# Tuning a minibinder against a DUF2141 protein, mutation by mutation

The starting design is a 63-residue minibinder with two helices joined by a loop. Its target is a DUF2141 domain-containing protein from Hoylesella marshii, and the sequence shown may be just one domain of it.

Target: MKKLILMLAMAAIGSTMAAQNAHITVKGVKNSQGKVLLMVDCKAPQNGEPAKPVMAMADAKVGDVTFDMEIPMAESWTVSVFHDENGDYKMDMDAEGRPAEGYVRKAFQPEKDGTSMVLKLYYPVF

Starting binder: SEEEAEERARRLRIIMKILRGFYEMYKYLIRSGESEDDITEEELDRMYEEIMREVEEALEAAA

Backbone model:
């Protein structure tokens, strides 16, 4: 998370590296309300500066939501996702202060010929 | 052009909203012990403030 936030600001200033196509599948979306928000944190390669963070959003739909995007090459990609059901860009919390919406965070290794990544949303049950 | 500057400003405002959302998610992960990073809430807050300041400066420059 912290590296992604910082790299986003640097990417807005225009630092880039080689990028590759990625196909991201977010599985287990519970309902069609709101949006699925996604951010990729690119861990700096040993020989270069941090790549810009990549963000995306899509309308939610039950089941799978997919993203096809170019992501800067990095030593690893950490993908964070949450299902923003009311569209306010905030993770809703229940009365106990715990997440009431689906989320997931997972690390991946980029591949030369393109990378397919699968994440399954976890909706907390309390 | 003016249209390009307006589109850039629109994108920057969306970026700020998404950044804020993930900042809140990451704070939860830290508080719940689900974060694998060693970052503290204070470090996250500092990084978030720095990023948002940079985005705000870029937004002002686009206006």
């Amino acid at each position: 998370m912290k590296k992604l936030i910082l790299m986003l600001a640097m990417a807005a200033i225009g630092s880039t590296m080689a990028a590759q196509n990625a196909h991201i599948t977010v599985k287990g979306v519970k309902n069609s309300q709101g949006k699925v928000l996604l951010m990729v944190d690119c861990k700096a390669p040993q020989n270069g500066e941090p790549a810009k963070p990549v963000m995306a959003m899509a309308d939610a739909k039950v089941g799978d939501v997919t993203f096809d995007m170019e992501i800067p090459m990095a030593e690893s990609w950490t993908v964070s996702v949450f299902h923003d059901e009311n569209g306010d860009y905030k993770m809703d919390m229940d009365a106990e202060g715990r997440p009431a919406e689906g989320y997931v965070r997972k690390a991946f290794q980029p591949e030369k010929d393109g990378t397919s990544m699968v994440l399954k949303l976890y909706y907390p049950v309390f | 052009s003016e249209e390009e500057a307006e589109e850039r400003a629109r994108r920057l405002r969306i970026i700020m909203k998404i950044l804020r959302g993930f900042y809140e998610m990451y704070k939860y992960l830290i508080r719940s012990g689900e974060s694998e990073d060693d970052i503290t809430e204070e470090e996250l807050d500092r990084m978030y403030e720095e990023i948002m300041r940079e985005v705000e400066e870029a937004l002002e420059a686009a206006a």

Helix 1 lies across the target's strands. The binder's Phe22 sits among target residues Leu37, Leu38, Met39, Ser80, Val81 and Phe82. To one side, binder Ile15 and Ile18 meet target Met55. To the other, binder Tyr26, Leu29 and Asp37 gather around target Arg105.

The structures and all binding outcomes here come from computer prediction, not measurement. Each variant is compared with the best design so far, which I call the template.

## L29I

The predicted grip of the L29I variant neither tightens nor loosens. Leu29, in helix 1, rests against the target's Arg105, and isoleucine does the same while also reaching Tyr103. Rearranging the branches of a hydrocarbon side chain seems to matter little here, and the template stays.

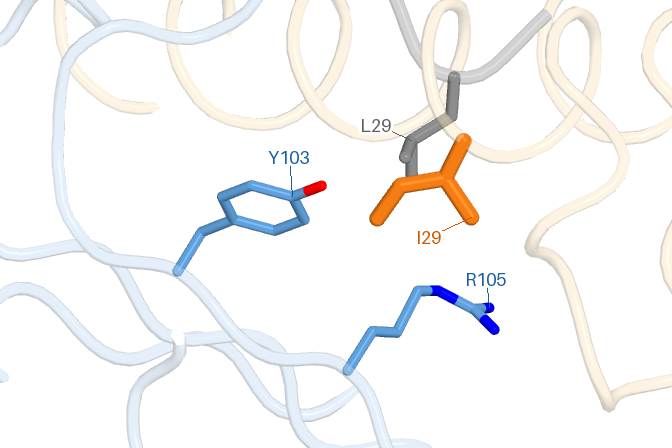
L29I beside target Tyr103 and Arg105, with the old side chain gray, the new one orange and target residues blue. Dashes in these pictures mark polar contacts in a single prediction; only those that persist from model to model count as bonds in the text.

## Y28F

With Y28F in place, the binder is predicted to match the template. Either ring lies against Arg98 and Pro99 in a target loop, so the tyrosine hydroxyl appears dispensable. The template is unchanged.

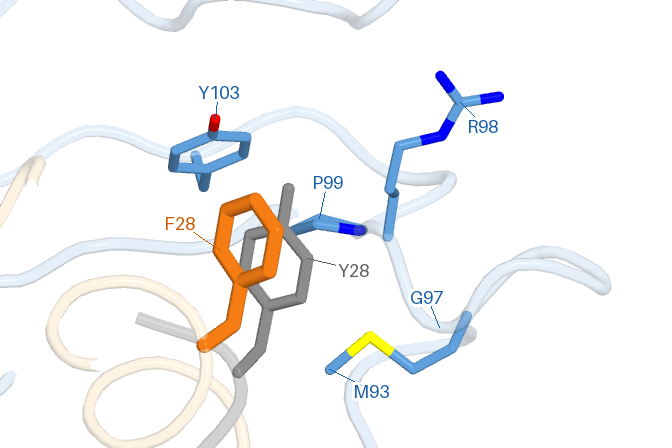
Y28F with target Arg98, Pro99 and Tyr103.

## I14W

Should I14W be adopted, the target is expected to be held more weakly. Ile14, in helix 1, only grazes the target's Met57. Tryptophan may be too bulky there, but the variant has no reliable modelled pose, so that is a guess. Ile14 stays.

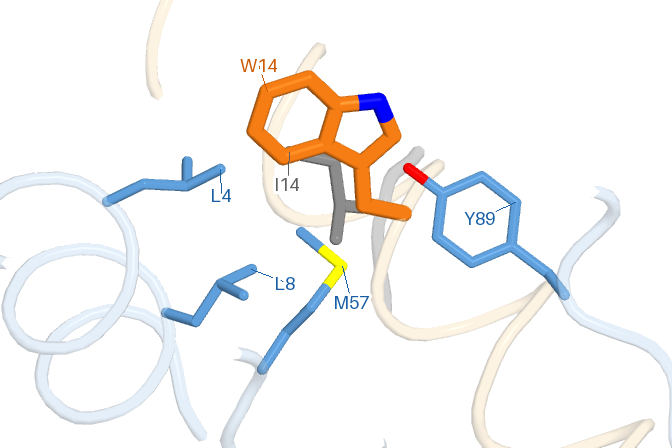
I14W near target Leu4, Leu8, Met57 and Tyr89.

## Y28W and E54Q

This pair leaves the predicted grip about the same. Trp28 keeps the contacts with the target's Arg98 and Pro99 and adds Tyr103. In helix 2, Gln54 brushes target Met10, as glutamate does, and also Lys52. The larger ring brings no evident benefit, and neither mutation is kept.

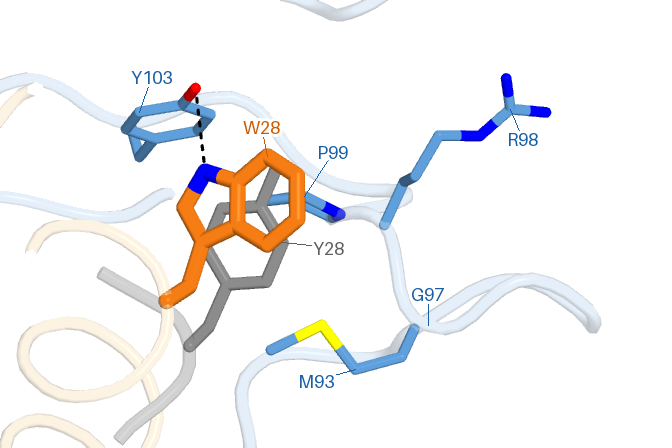
Y28W with target Arg98, Pro99 and Tyr103.

## Y28S

Carrying Y28S, the binder performs on a par with the template in the prediction. Serine gives up the target's Arg98 and Pro99 and touches Met93 instead. The pose shifts, bringing binder Leu29 onto target Pro99 and binder Ile14 onto target Met57, which may make up for the missing ring. The template keeps Tyr28.

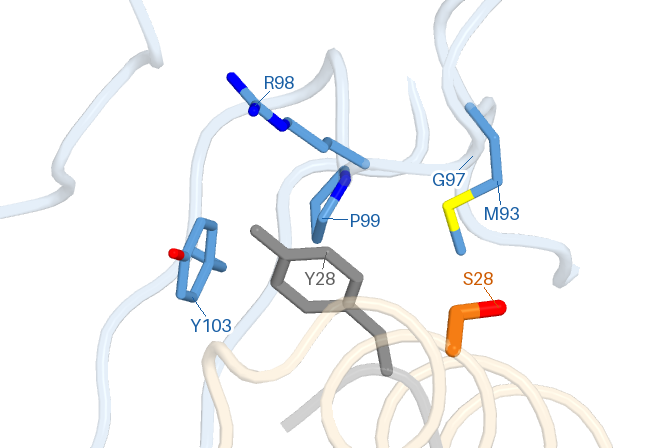
Y28S with target Met93, Arg98 and Pro99.

## I18M and F22W

Together, I18M and F22W are expected to hold the target far more weakly. In the template, Ile18 lies against the target's Met55 and Tyr89, and Phe22 nestles into the strands. The variant yields no trustworthy pose. Crowding by tryptophan in that enclosed site is plausible, but this pair cannot separate the mutations. The variant is dropped.

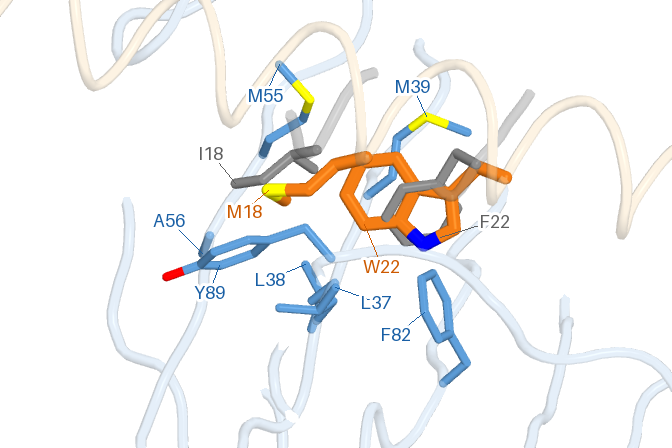
F22W and I18M among target Leu37, Met39, Met55, Phe82 and Tyr89.

## I51N

The I51N variant's predicted grip tightens. Ile51, in helix 2, has no consistent target contact, whereas asparagine sits against the target's Met10. Binder Val55 also meets Met10, and binder Arg11 meets target Leu8. The smaller residue may let this early stretch of the target settle against both helices. I51N enters the template.

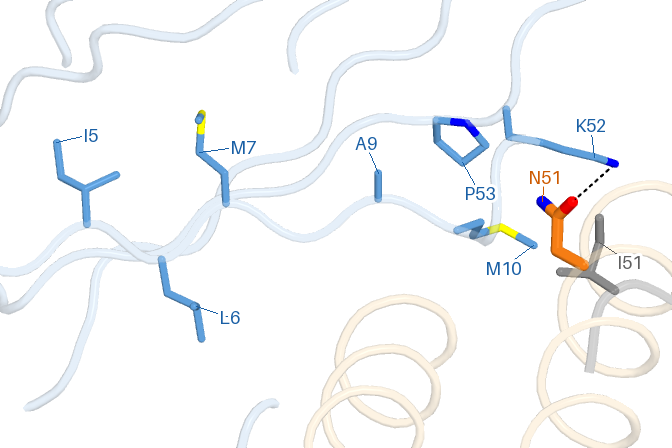
I51N near target Met10, Lys52 and Pro53.

## R11K and I15K

With R11K and I15K, the binder is predicted to underperform the template. Both helix 1 positions lose the target's Leu8, though Lys15 still touches Met55. Binder Asn51, Glu54 and Val55 also let go of target Met10. A charge in place of Ile15 probably suits this greasy patch poorly, but R11K could contribute too. Neither is kept.

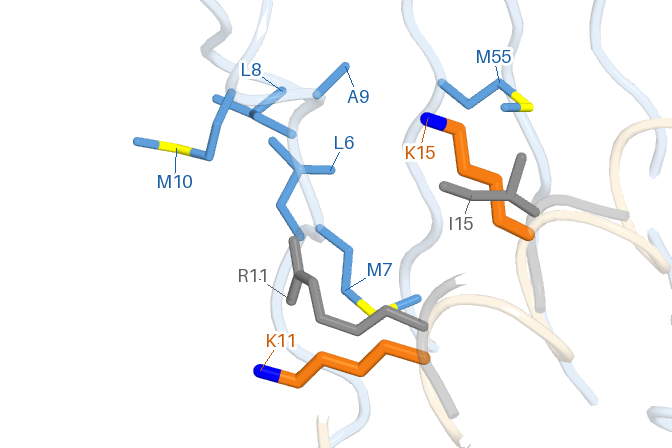
I15K and R11K near target Leu8, Met10 and Met55.

## I18M, M25L and E36P

Adopting these three should, by the prediction, hold the target more tightly. Flexible Met18 retains the target's Met55 and Tyr89 and extends to Leu37. Leu25 keeps target Met91 and Tyr103 but gives up Phe82 and Val104. In the loop, Pro36 rests on target Arg105 and Lys106, which glutamate only skims, and it may stiffen the turn.

No single mutation can take the credit, and all three join the template. Since Met18 is tolerated here, F22W becomes the likelier cause of the earlier pair's loss.

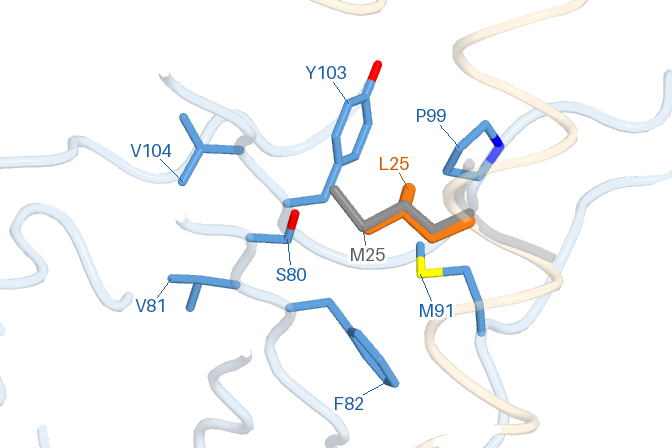
M25L with target Phe82, Met91, Tyr103 and Val104.

## Y26A

The modelled grip of the Y26A variant gets tighter. Tyr26 lies against the target's Met39, Asp41, Ser80 and Arg105 and hydrogen-bonds to all but the methionine, while alanine touches only Arg105. Binder Arg11, Ile14 and Leu19 lose contacts as well.

The contacts don't explain this gain. Perhaps the bulky ring keeps the helix from seating comfortably, or covers polar groups that would rather face water. Ala26 is carried forward.

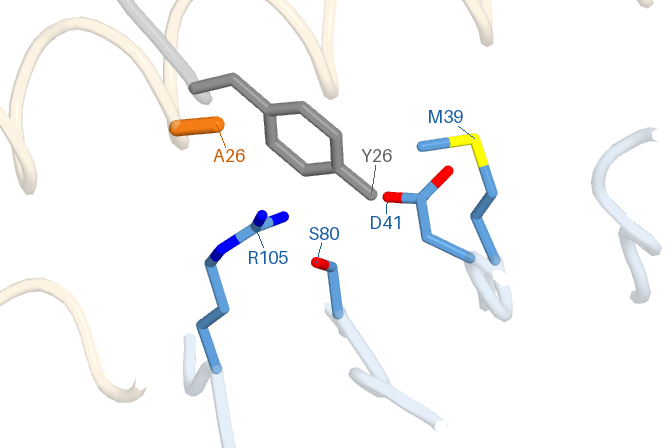
Y26A with target Met39, Asp41, Ser80 and Arg105.

## F22Y and E54R

With F22Y and E54R in place, the binder falls behind the template in the prediction. Tyr22 hydrogen-bonds to the backbone of the target's Leu38 and trades Val81 for Met55. Arg54 swaps a salt bridge with target Lys52 for one with target Glu49, and loses a hydrogen bond to the Met10 backbone.

Binder Met18 also leaves target Tyr89, and binder Asp37 loses its bridge to target Arg105. The hydroxyl may be nudging helix 1 out of place, though the mutations aren't separated. Both are discarded.

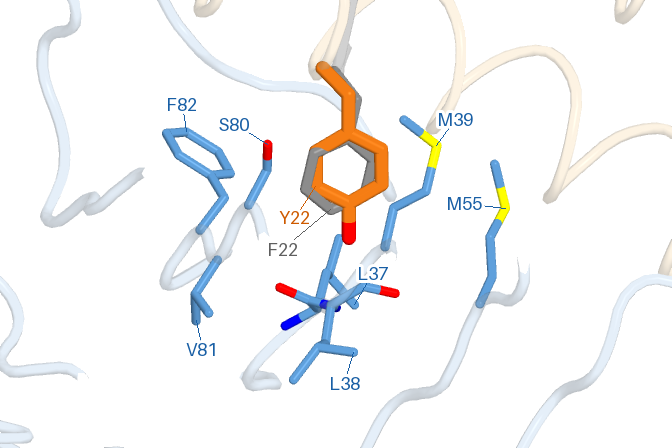
F22Y among target Leu37, Leu38, Met39, Met55 and Phe82.

## L29E and S32R

Should L29E and S32R be adopted, the target is expected to be held more tightly. Glu29 still lies along the target's Arg105 and now forms a salt bridge with it, while binder Leu25 gains contact with that arginine and binder Ser35 hydrogen-bonds to it. Neither serine nor arginine at position 32 touches the target consistently.

Charge pairing is the natural explanation, since isoleucine at 29 makes no clear difference, but L29E is never tested alone. Both mutations go into the template.

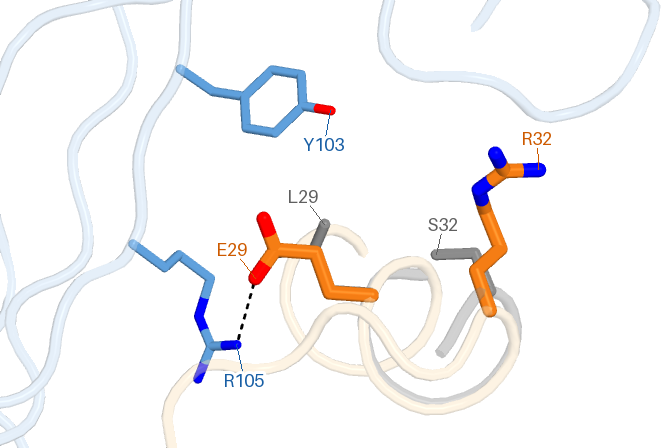
L29E and S32R near target Tyr103 and Arg105.

## E24K

The E24K variant's computed grip is essentially unchanged. Glu24, in helix 1, barely reaches the target's Met91 and Met93. Lysine leans on Met91 and hydrogen-bonds to its backbone, but a bond at the rim probably just replaces one with water. Glu24 remains.

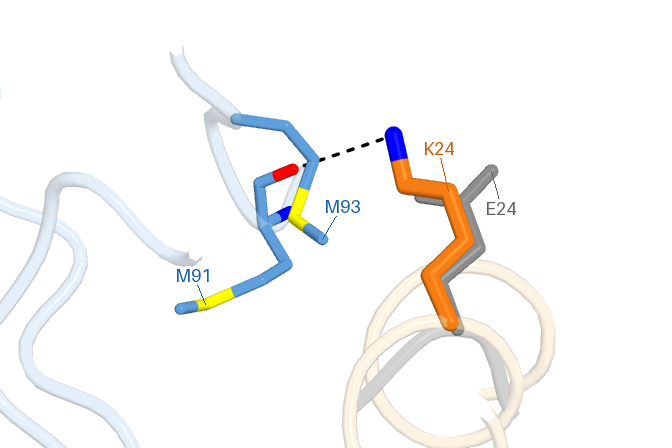
E24K beside target Met91 and Met93.

## I14M, A26D and P36Y

With these three, the binder is predicted to trail the template by a wide margin. Met14 adds the target's Leu4 and Met57 to its Tyr89 contact, and Tyr36 adds target Ala107 to Arg105 and Lys106. Asp26 hydrogen-bonds to target Ser80 and forms a salt bridge with Arg105.

Meanwhile, binder Glu29 loses its own bridge to Arg105, and Leu25 loses touch with it. Asp26 may be competing for the arginine, although removing the proline could also hurt. None is kept.

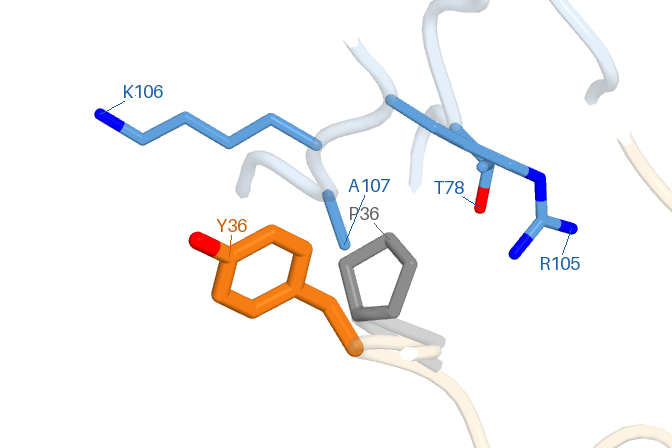
P36Y beside target Arg105, Lys106 and Ala107.

## F22L and D37E

Taking on F22L and D37E is expected to weaken the hold on the target greatly. Leu22 keeps the target's Met39, Ser80 and Phe82 but loses Leu37, Leu38 and Val81, which suggests an underfilled site. In the loop, Glu37 gains a bridge to target Arg105, but loses the hydrogen bond to target Thr78 and approaches the like-charged Asp41. Binder Asp38 also loses its bridge to target Lys43. Either mutation could be costly, and the template stands.

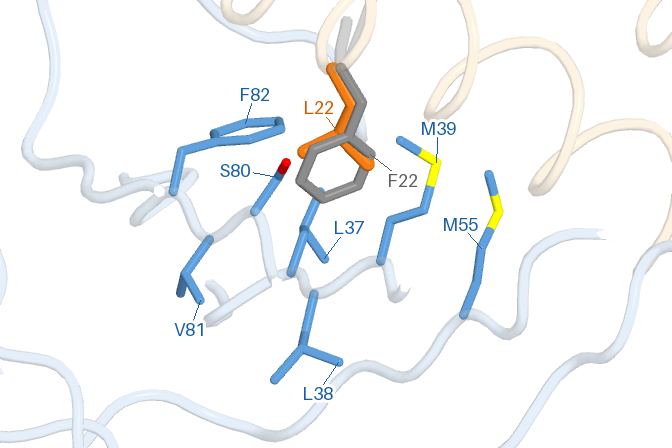
F22L among target Leu37, Leu38, Met39, Val81 and Phe82.

## K17M and E54K

The predicted grip with K17M and E54K is neither tighter nor looser. Met17 rests on the target's Tyr89 just as lysine does. Lys54 replaces the salt bridge to target Lys52 with a close approach of like charges, so that bridge seems to be worth little. The template is retained.

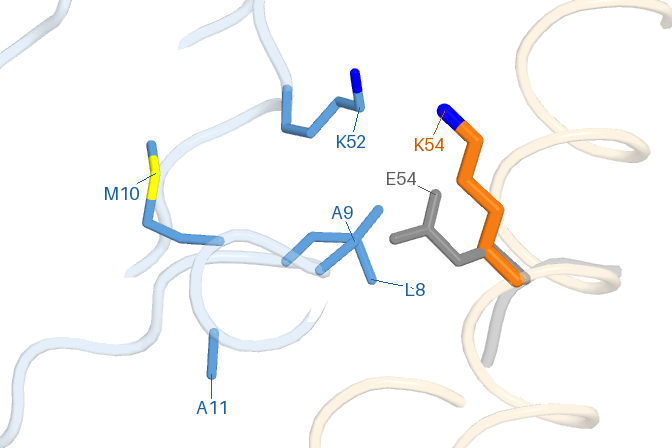
E54K near target Met10 and Lys52.

## L19V

With L19V, the modelled binder is level with the template. Both side chains touch the target's Met55 from helix 1, so the shorter one apparently suffices. Leu19 stays.

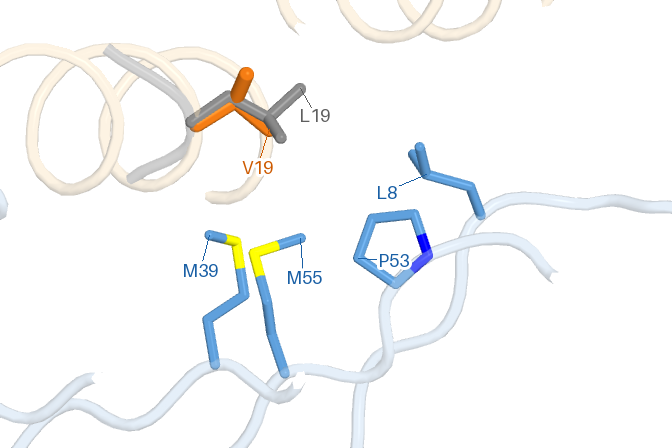
L19V near target Met39, Pro53 and Met55.

## Y28G and N51D

If Y28G and N51D are adopted, the predicted hold is much weaker. Gly28 loses the target's Arg98 and Pro99 and only grazes Gly97. Binder Arg32 moves close to the like-charged Arg98, and binder Ser35 loses its hydrogen bond to target Arg105. Asp51 keeps target Pro53 but trades Leu8 for Met10.

Serine is tolerated at 28 in the starting design, so losing the ring may not be the whole story. Glycine could destabilize the helix, or aspartate could be unwelcome among nonpolar neighbors. The pair is dropped.

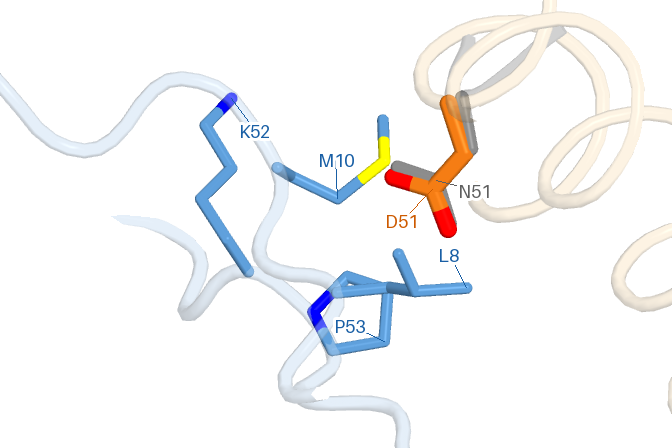
N51D near target Leu8, Met10 and Pro53.

## E24I, D38Y and E54I

This trio's predicted grip is about equal to the template's. Ile24 settles against the target's Met93, the loop's Tyr38 gives up the salt bridge to target Lys43, and Ile54 touches target Lys52 without pairing charges. Both lost bridges look expendable, unless the new packing offsets them. The template is unchanged.

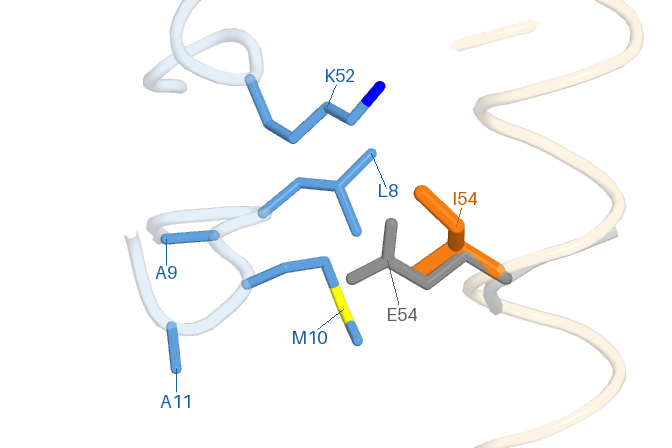
E54I near target Met10 and Lys52.

## The resulting design

The best design carries I18M, M25L, Y26A, L29E, S32R, E36P and I51N. It is predicted to bind far better than the start, and its interface is modelled with confidence.

Final binder: SEEEAEERARRLRIIMKMLRGFYELAKYEIRRGESPDDITEEELDRMYEENMREVEEALEAAA

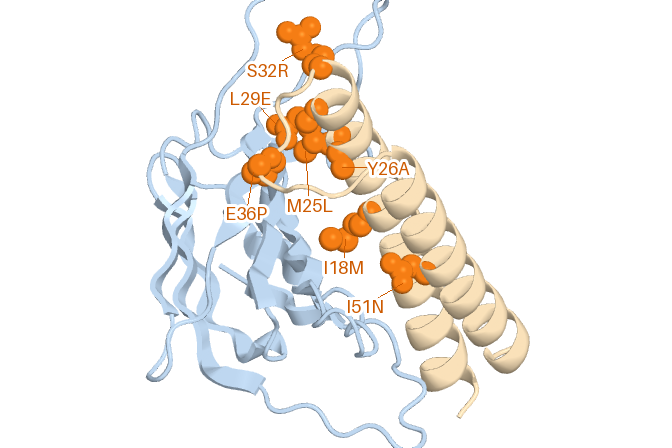
The final complex, with the target pale blue, the binder pale orange and side chains that differ from the start as orange spheres.

## What this target wants

The predictions favor a nonpolar face on helix 1, centered on Phe22 against the target's strands. Every variant replacing it, with tryptophan, tyrosine or leucine, fares worse, though each carries a second mutation. Binder Ile15, Met18 and Leu19 extend that face over target Met55, and Leu25 covers target Tyr103.

Around the target's Arg105, the favored arrangement is a small residue at binder position 26, glutamate at 29 and a loop containing Ser35, Pro36 and Asp37. Of these, only Ala26 is shown to help by itself. In helix 2, asparagine is favored over isoleucine at 51.

Binder positions 17, 24, 38 and 54 look permissive, and 28 accepts several rings or serine. The predictions argue against tryptophan at 14 and, from combined mutations only, against lysine at 15, glycine at 28 and aspartate at 26 or 51. Extra contacts alone are a poor guide here: a well-fitted Phe22 and an uncrowded approach to target Arg105 appear to matter more.